User: A tryptophan on a strand stands out at this site on a bacterial SpoIIE family protein phosphatase. How does a nanobody meet it?

Target: PGYLPLAGETASGDAWAVARQRHTLTLLMVDGLGHGPEAAKAATAAVQAMAQQPSLRPAEQLAVCHQALRTTRGAALAVALLDPAAGLLHFAGVGNISACIIDHGPRRQLVSHNGIVGHNMRKVQEFTLPCAPGALIVMASDGISTQWDLDQYPGLAGCAPSVIAAVLLRDCARGRDDASVLVQRCPEAA

Starting nanobody: QVQLVESGGGLVQAGGSLRLSCAASGSIFSTGPSGWYRQAPGKQRELVAVIFSSGTTKYADSVEGRSTISSDNAKNTVYLQLSSLKPEDTAVYYCNAYRITRVGGAILEEYWGQGTQVTVSS

Co-folded model of the target and the binder:
């Protein structure tokens, strides 16, 4: 996954985590409110909460992070649980982190709820969508424009996820905020 | 790649005690959560105990009060002390751990041991 702070901040308000379990992958992206150390505090707390309990379902992970972020300014947070054997992705998100699945066609957007994790978060609905081997999951903070289309880059969708993330960071960063992109390819079922 | 190897299982009479050990081939227990699961014949694998890198512990209701999980990071070993053993505790016990690597973000990798048999006779 590609992740670069934009604008040279010493602490990023964005963070990500990936948990690799025997049969599943869990992806987390967090965008702490504001900039600088207060945003970084929220992002760090979310990643640490996941590190303490890495096997939670997405809605459960949001609930745990909600409690963990109560002493921070809060954050946007998105969690995806990828189950290649079932061919499914489970998703829950709060705030403005974009997430989508790309599988040989137009991207399918994953829906987040309004709110702020740590402060204003209602009960979060978890969504389940098909996610076949080879599909791409792309998560991006609000520092990344949503106007991109991988089909405008010949061959890019077949490249390593890190290359895809680097291209999106290069071409789609808005230039005013921290920007993060996490790209994951759905592995073959074991 | 990290390998986890359990030991300390065996046959014990009801009311007895065992200490299970999980040795790692590399540094893993200081970075992420680790713990013990068990699987009895015909049943799903279930959590027994977890110790987090902070030292905080969590136990399943079925063993609360008669089990202790601990770690020795210098020896790369996690222990599960079981006491007041019951025939219902008969199972294969598996060590589980997460290695956490921080490169830009956080990568958590799950590892399992091969298991050690515990048999509690009445």
């Amino acid at each position: 996954p590609g992740y670069l702070p934009l604008a040279g901040e010493t602490a990023s308000g964005d963070a990500w985590a990936v948990a690799r379990q025997r049969h599943t992958l869990t992806l987390l992206m967090v965008d702490g409110l504001g900039h600088g150390p207060e945003a970084a505090k929220a992002a760090t707390a979310a990643v640490q909460a996941m590190a303490q309990q890495p096997s939670l379902r997405p809605a459960e992970q949001l609930a745990v992070c909600h409690q963990a972020l109560r002493t921070t300014r809060g954050a946007a947070l998105a969690v995806a649980l990828l189950d290649p054997a079932a061919g499914l992705l489970h998703f829950a998100g709060v705030g403005n982190i974009s997430a989508c699945i790309i599988d040989h066609g137009p991207r399918r957007q994953l829906v987040s709820h309004n709110g702020i994790v740590g402060h204003n978060m209602r009960k979060v609905q978890e969504f389940t969508l098909p996610c076949a081997p080879g599909a791409l999951i792309v998560m991006a903070s609000d520092g990344i424009s949503t106007q991109w289309d991988l089909d405008q880059y010949p061959g890019l969708a077949g490249c390593a996820p890190s290359v895809i993330a680097a291209v999106l960071l290069r071409d789609c960063a808005r230039g005013r905020d921290d920007a993060s992109v996490l790209v994951q390819r759905c592995p073959e079922a074991a | 790649q990290v390998q986890l190897v359990e030991s300390g299982g065996g046959l014990v009479q009801a009311g007895g005690s065992l200490r299970l050990s999980c040795a790692a081939s590399g540094s893993i227990f200081s970075t992420g959560p680790s713990g013990w699961y068990r699987q009895a014949p015909g049943k799903q694998r279930e959590l027994v105990a977890v110790i987090f890198s902070s030292g905080t512990t969590k136990y399943a209701d079925s063993v609360e009060g008669r089990s202790t999980i601990s770690s020795d990071n210098a020896k790369n070993t996690v222990y599960l002390q079981l006491s007041s053993l019951k025939p219902e505790d008969t199972a294969v016990y598996y060590c589980n751990a997460y290695r956490i690597t921080r490169v830009g973000g956080a990568i958590l990798e799950e590892y399992w041991g091969q298991g050690t048999q515990v048999t509690v006779s009445s």

Expert: That is target W16, with both chains numbered sequentially. The binder's CDR3 runs alongside it: A106, L108 and E110 form backbone hydrogen bonds with target W16, V18 and R20, while I107 packs against the tryptophan. Binder Y98 meets target Q21 and P54, and binder F52 rests on target Q52. All structures and binding effects here are computed, not measured, and may be mistaken.

User: What does I100Q do in CDR3?

Expert: It ranks about the same, so the starting design remains the running best. Isoleucine and glutamine both only graze target A51, which probably leaves polarity little to affect.

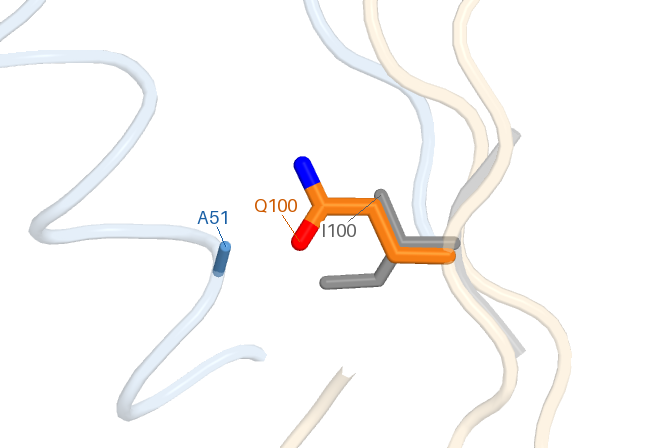
I100Q beside target A51, with the old side chain gray, the new one orange and target residues blue. Throughout, dashed lines are the polar contacts of just the one model drawn; the text follows the consensus of the predictions, so the two can differ.

User: And G105P, further along that loop?

Expert: It ranks far worse. Glycine lightly touches target W16, but the proline variant has no reliable placement. Proline restricts the backbone and may disturb the approach to the target strand.

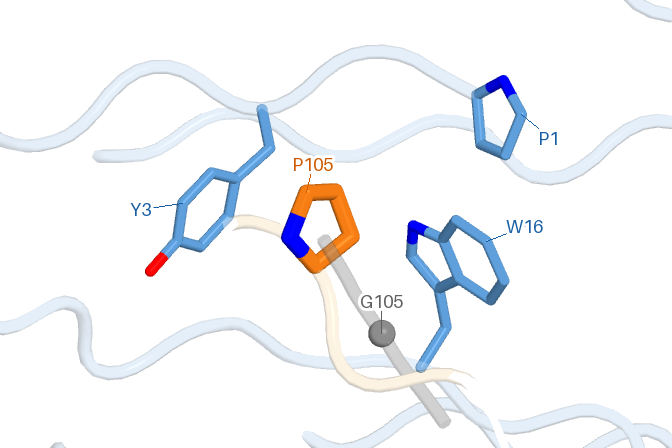
G105P near target P1, Y3 and W16.

User: What about F52Y+R102L+G105D+I107V?

Expert: This is predicted to impair binding severely. Beforehand, binder F52 packs on target Q52, I107 packs on W16, and R102 and G105 skim V47 and W16, respectively. Afterwards the model finds no trustworthy pose, and no single edit can be blamed.

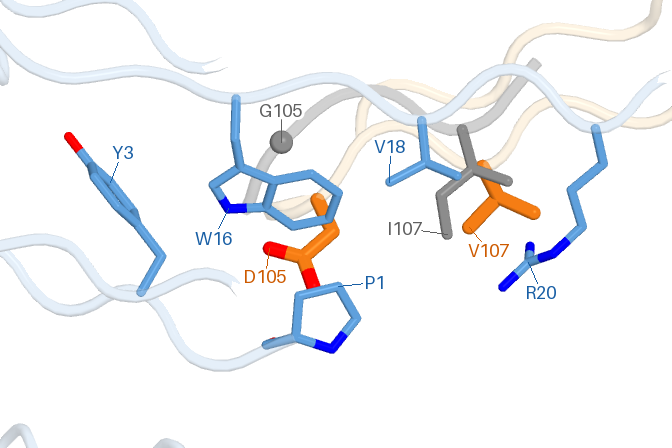
I107V and G105D overlaid on the earlier pose, near target W16, V18 and R20.

User: How does Y98Q fare, in CDR3?

Expert: Far worse than the running best. Tyrosine hydrogen-bonds to target Q21 and lies against Q21 and P54, whereas with glutamine the docking becomes uncertain. Glutamine can still hydrogen-bond, so the missing ring is the likelier cause.

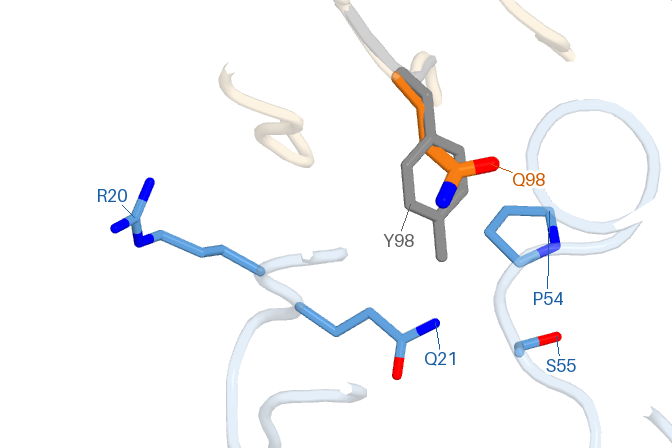
Y98Q overlaid on the earlier pose, near target Q21 and P54.

User: What happens with I100Q+A106V?

Expert: The pair is predicted to improve binding and becomes the running best. Valine keeps alanine's backbone bonds to target W16 and V18 and its packing on A17, and also reaches V47. Binder Q100 still grazes target A51, while L108 loses its packing on P54. Since I100Q alone is neutral, the gain probably comes from valine's extra hydrophobic contact.

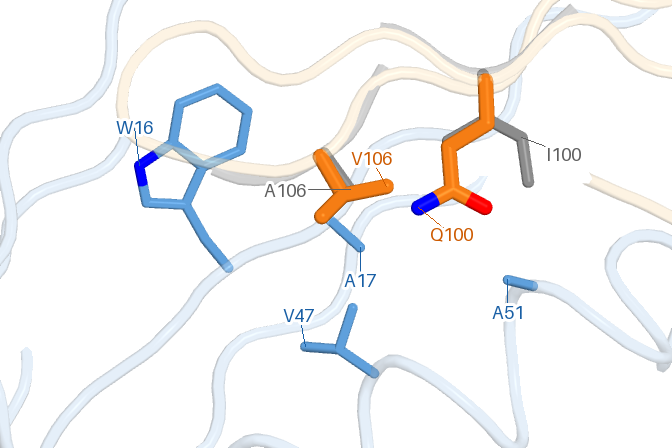
A106V and I100Q with target W16, A17, V47 and A51.

User: Then S53L+V106W?

Expert: That ranks worse. In CDR2, leucine gains a backbone hydrogen bond to target Q52, where serine has no lasting contact. Tryptophan keeps the same partners as valine. The contacts don't explain the decline, though the larger ring reaches nothing new.

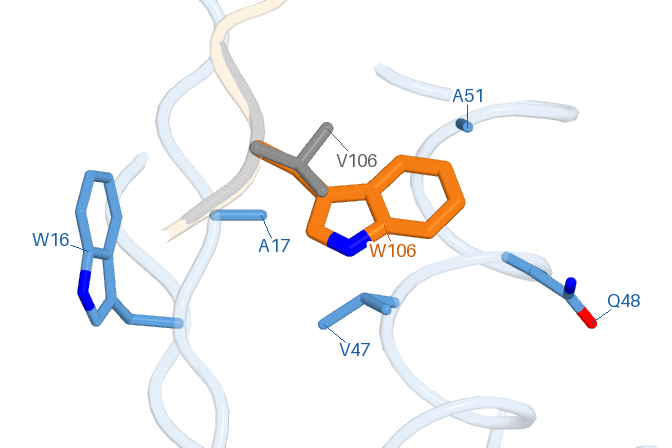
V106W near target W16, A17 and V47.

User: What comes of P33M+S54T+G104W+L108M?

Expert: A large predicted loss of binding, with no dependable pose. In the running best, CDR1's P33 brushes target A51, binder S54 makes no steady contact, and G104 brushes W16. L108 bonds to the target strand and packs on A19 and A51. Changing this well-engaged leucine is a plausible cause, but the edits can't be separated.

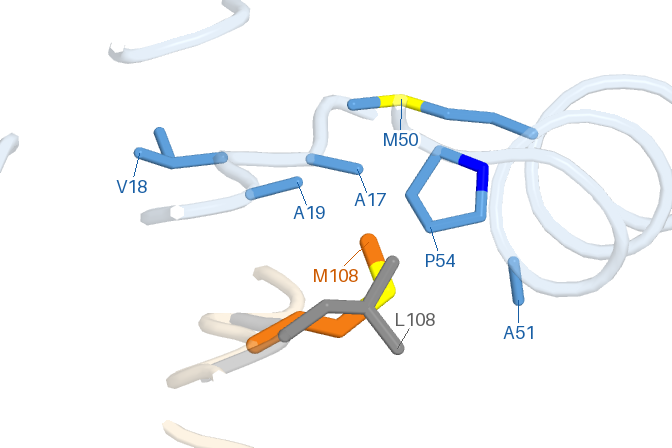
L108M near target A19, M50 and A51.

User: And Y98I+L108V?

Expert: It ranks far worse. Isoleucine retains target P54 but loses tyrosine's contacts with Q21. Valine keeps leucine's contacts and adds P54. Elsewhere, binder Q100 and E110 gain packing on A51 and P54, respectively, but V106 loses A17 and binder E109 loses a salt bridge to target R20. The two smaller side chains may shift how the loop sits.

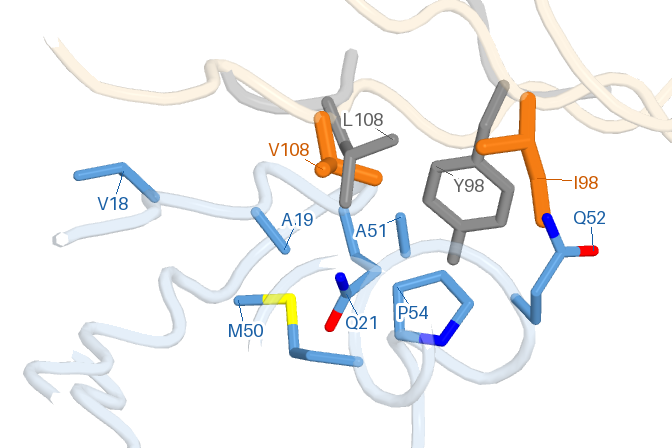
L108V and Y98I with target A19, Q21, A51 and P54.

User: What about G32Y+L108V?

Expert: Binding is predicted to be strongly impaired. CDR1 position 32 has no stable target contact before or after, and valine keeps leucine's backbone bonds and packing partners. The contacts offer no explanation, and either edit could be responsible.

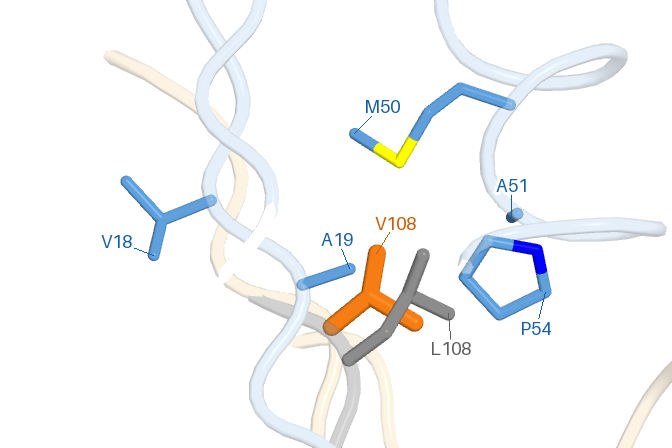
L108V near target V18, A19 and A51.

User: How does P33Y do in CDR1?

Expert: It ranks worse. Proline only skims target A51, while tyrosine packs on Q52. The added contact doesn't account for that; perhaps proline's rigidity helps shape the loop.

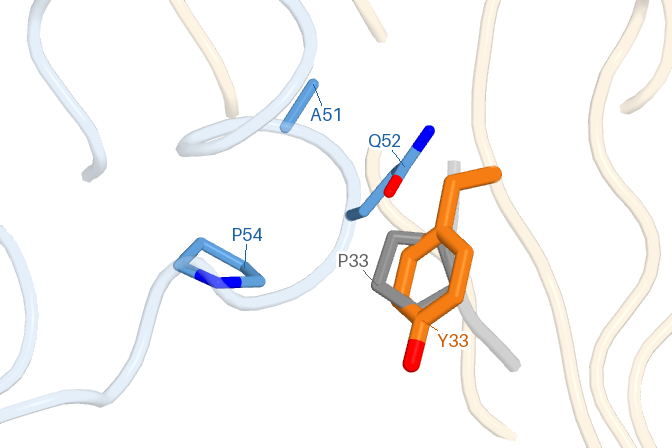
P33Y near target A51, Q52 and P54.

User: And S53T in CDR2?

Expert: Predicted binding is essentially unchanged, so the edit is not kept. Threonine hydrogen-bonds to target Q52, which serine does not steadily reach. Such a bond may merely replace one with water.

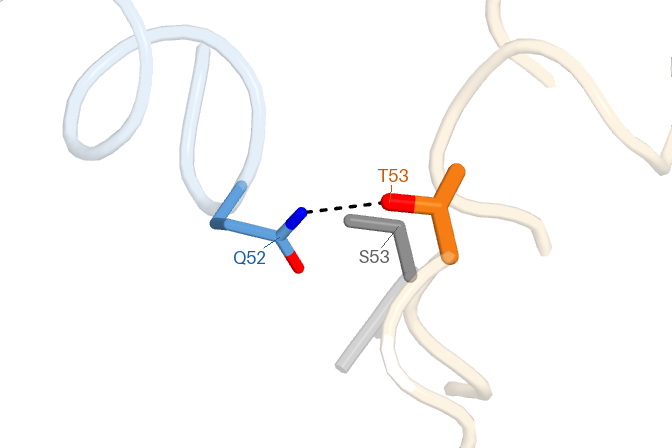
S53T beside target Q52.

User: What does Y98E do?

Expert: It ranks far worse. Tyrosine's hydrogen bond and packing give way to faint contact with target Q21, A51 and P54, and binder F52 loses its packing on target Q52. A flexible, charged side chain seems a poor substitute for a flat ring here.

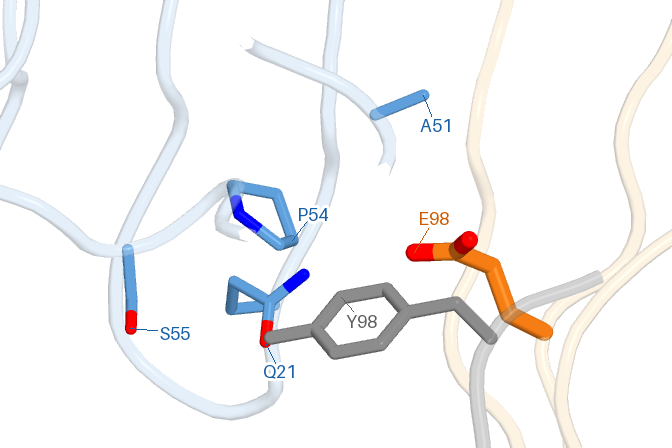
Y98E near target Q21, A51 and P54.

User: And Y98I+G104M?

Expert: This round is predicted to impair binding greatly. Tyrosine's hold on target Q21 and P54 and glycine's light touch on W16 give way to an uncertain pose. That fits a need for the ring, although methionine could also hinder the loop.

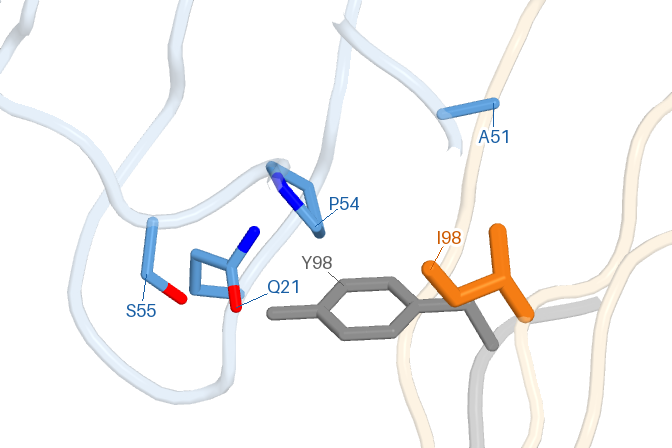
Y98I near target Q21 and P54.

User: What about F52T in CDR2?

Expert: It ranks better and joins I100Q+A106V in the running best. Both phenylalanine and threonine pack on target Q52, so the contacts alone don't show why. A small polar side chain may sit more comfortably against that glutamine.

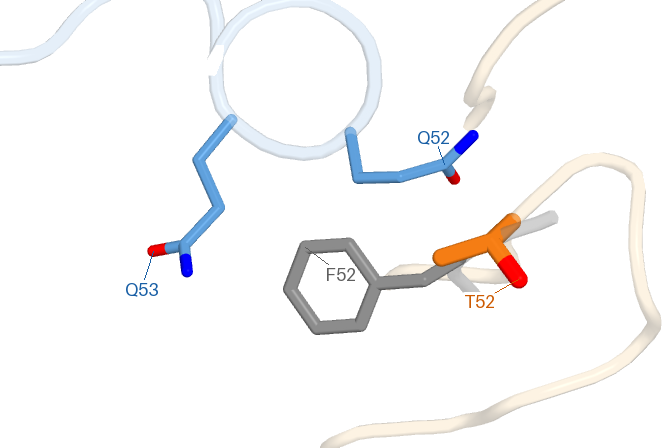
F52T near target Q52 and Q53.

User: How about T52F+R99G+Q100P+V106A?

Expert: Far worse in rank, and without a credible pose. It undoes two favorable edits, at binder T52 against target Q52 and V106 against A17 and V47. It also replaces R99, which has no regular contact, and Q100, which grazes A51. Glycine and proline there could reshape CDR3, but the individual effects are unknown.

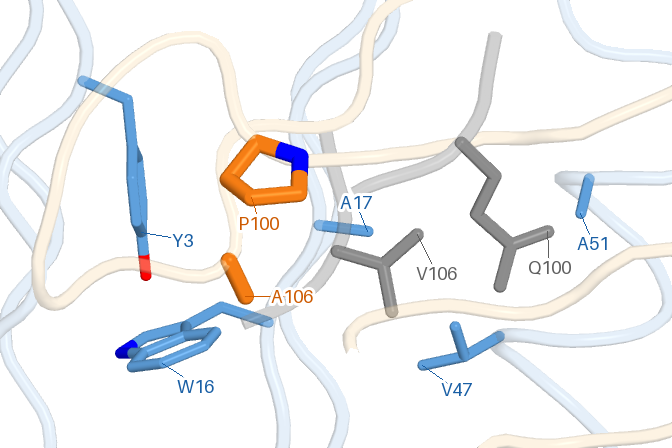
V106A and Q100P near target A17, V47 and A51.

User: And G104S+E110R?

Expert: The pair is predicted to impair binding sharply. Glycine brushes target Y3 and W16, serine only W16. Arginine keeps glutamate's backbone bond to R20 and packing on Q21, and hydrogen-bonds to Q21, but loses the bond to R22's backbone. A positive charge near two target arginines may be unfavorable, though the serine could contribute too.

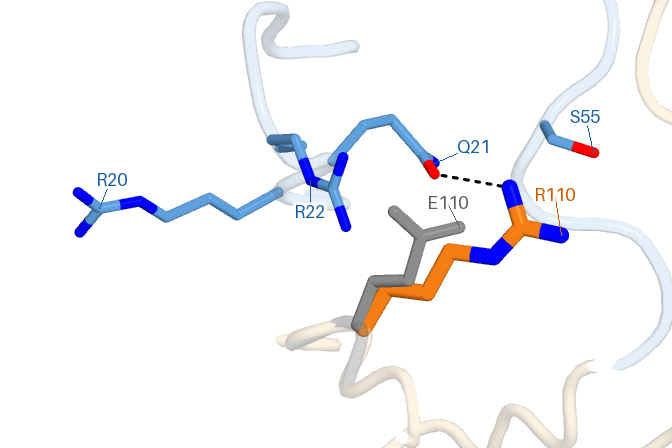
E110R near target R20, Q21 and R22.

User: What happens with S53T+S54D+Y98F+V103S?

Expert: It ranks better and becomes the running best. Binder T53 makes backbone and side-chain hydrogen bonds with target Q52, which serine only brushes. Binder position 54 still has no steady contact, and position 103 still grazes W16. Phenylalanine gives up tyrosine's hydrogen bond but keeps the packing on target Q21 and P54, while binder E110 gains a hydrogen bond to Q21. No edit can take sole credit, but the tyrosine hydroxyl appears dispensable in this combination.

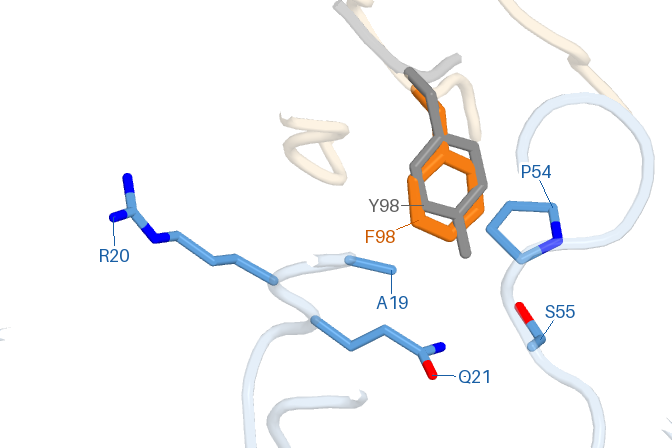
Y98F near target Q21 and P54.

User: Which design is best overall?

Expert: The one carrying F52T+S53T+S54D+Y98F+I100Q+V103S+A106V. It ranks far better than the start, and its interface is predicted with confidence.

Final nanobody: QVQLVESGGGLVQAGGSLRLSCAASGSIFSTGPSGWYRQAPGKQRELVAVITTDGTTKYADSVEGRSTISSDNAKNTVYLQLSSLKPEDTAVYYCNAFRQTRSGGVILEEYWGQGTQVTVSS

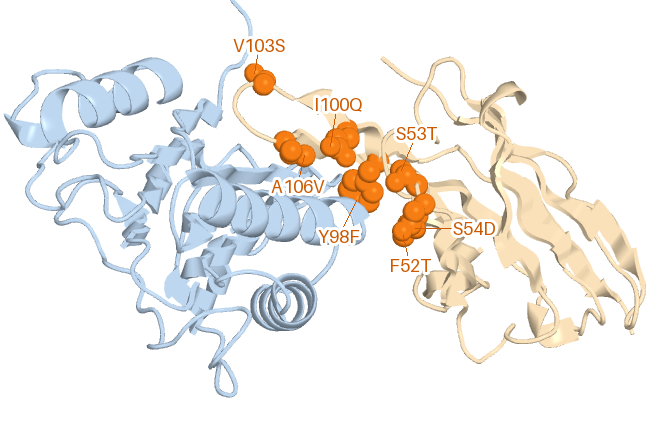
The final complex, with the target pale blue, the binder pale orange and side chains that differ from the start as orange spheres.

User: So what does this target want from a binder?

Expert: The predictions favor a CDR3 that pairs its backbone with target W16, V18 and R20 through binder positions 106, 108 and 110. Its side chains do best as a compact valine at 106 against A17 and V47, isoleucine at 107 on W16, leucine at 108 against A19 and A51, and glutamate at 110 by Q21 and R22. The preferences at 107, 108 and 110 are less certain, since those positions change only alongside others.

At binder 98, the predictions favor an aromatic ring against target Q21 and P54, as every nonaromatic variant ranks far worse. Facing target Q52, they favor threonine at binder 52 and accept it at 53.

They disfavor proline at binder 105 and tyrosine at 33. More tentatively, they argue against replacing glycine 104, tryptophan at 106 and a positive charge at 110.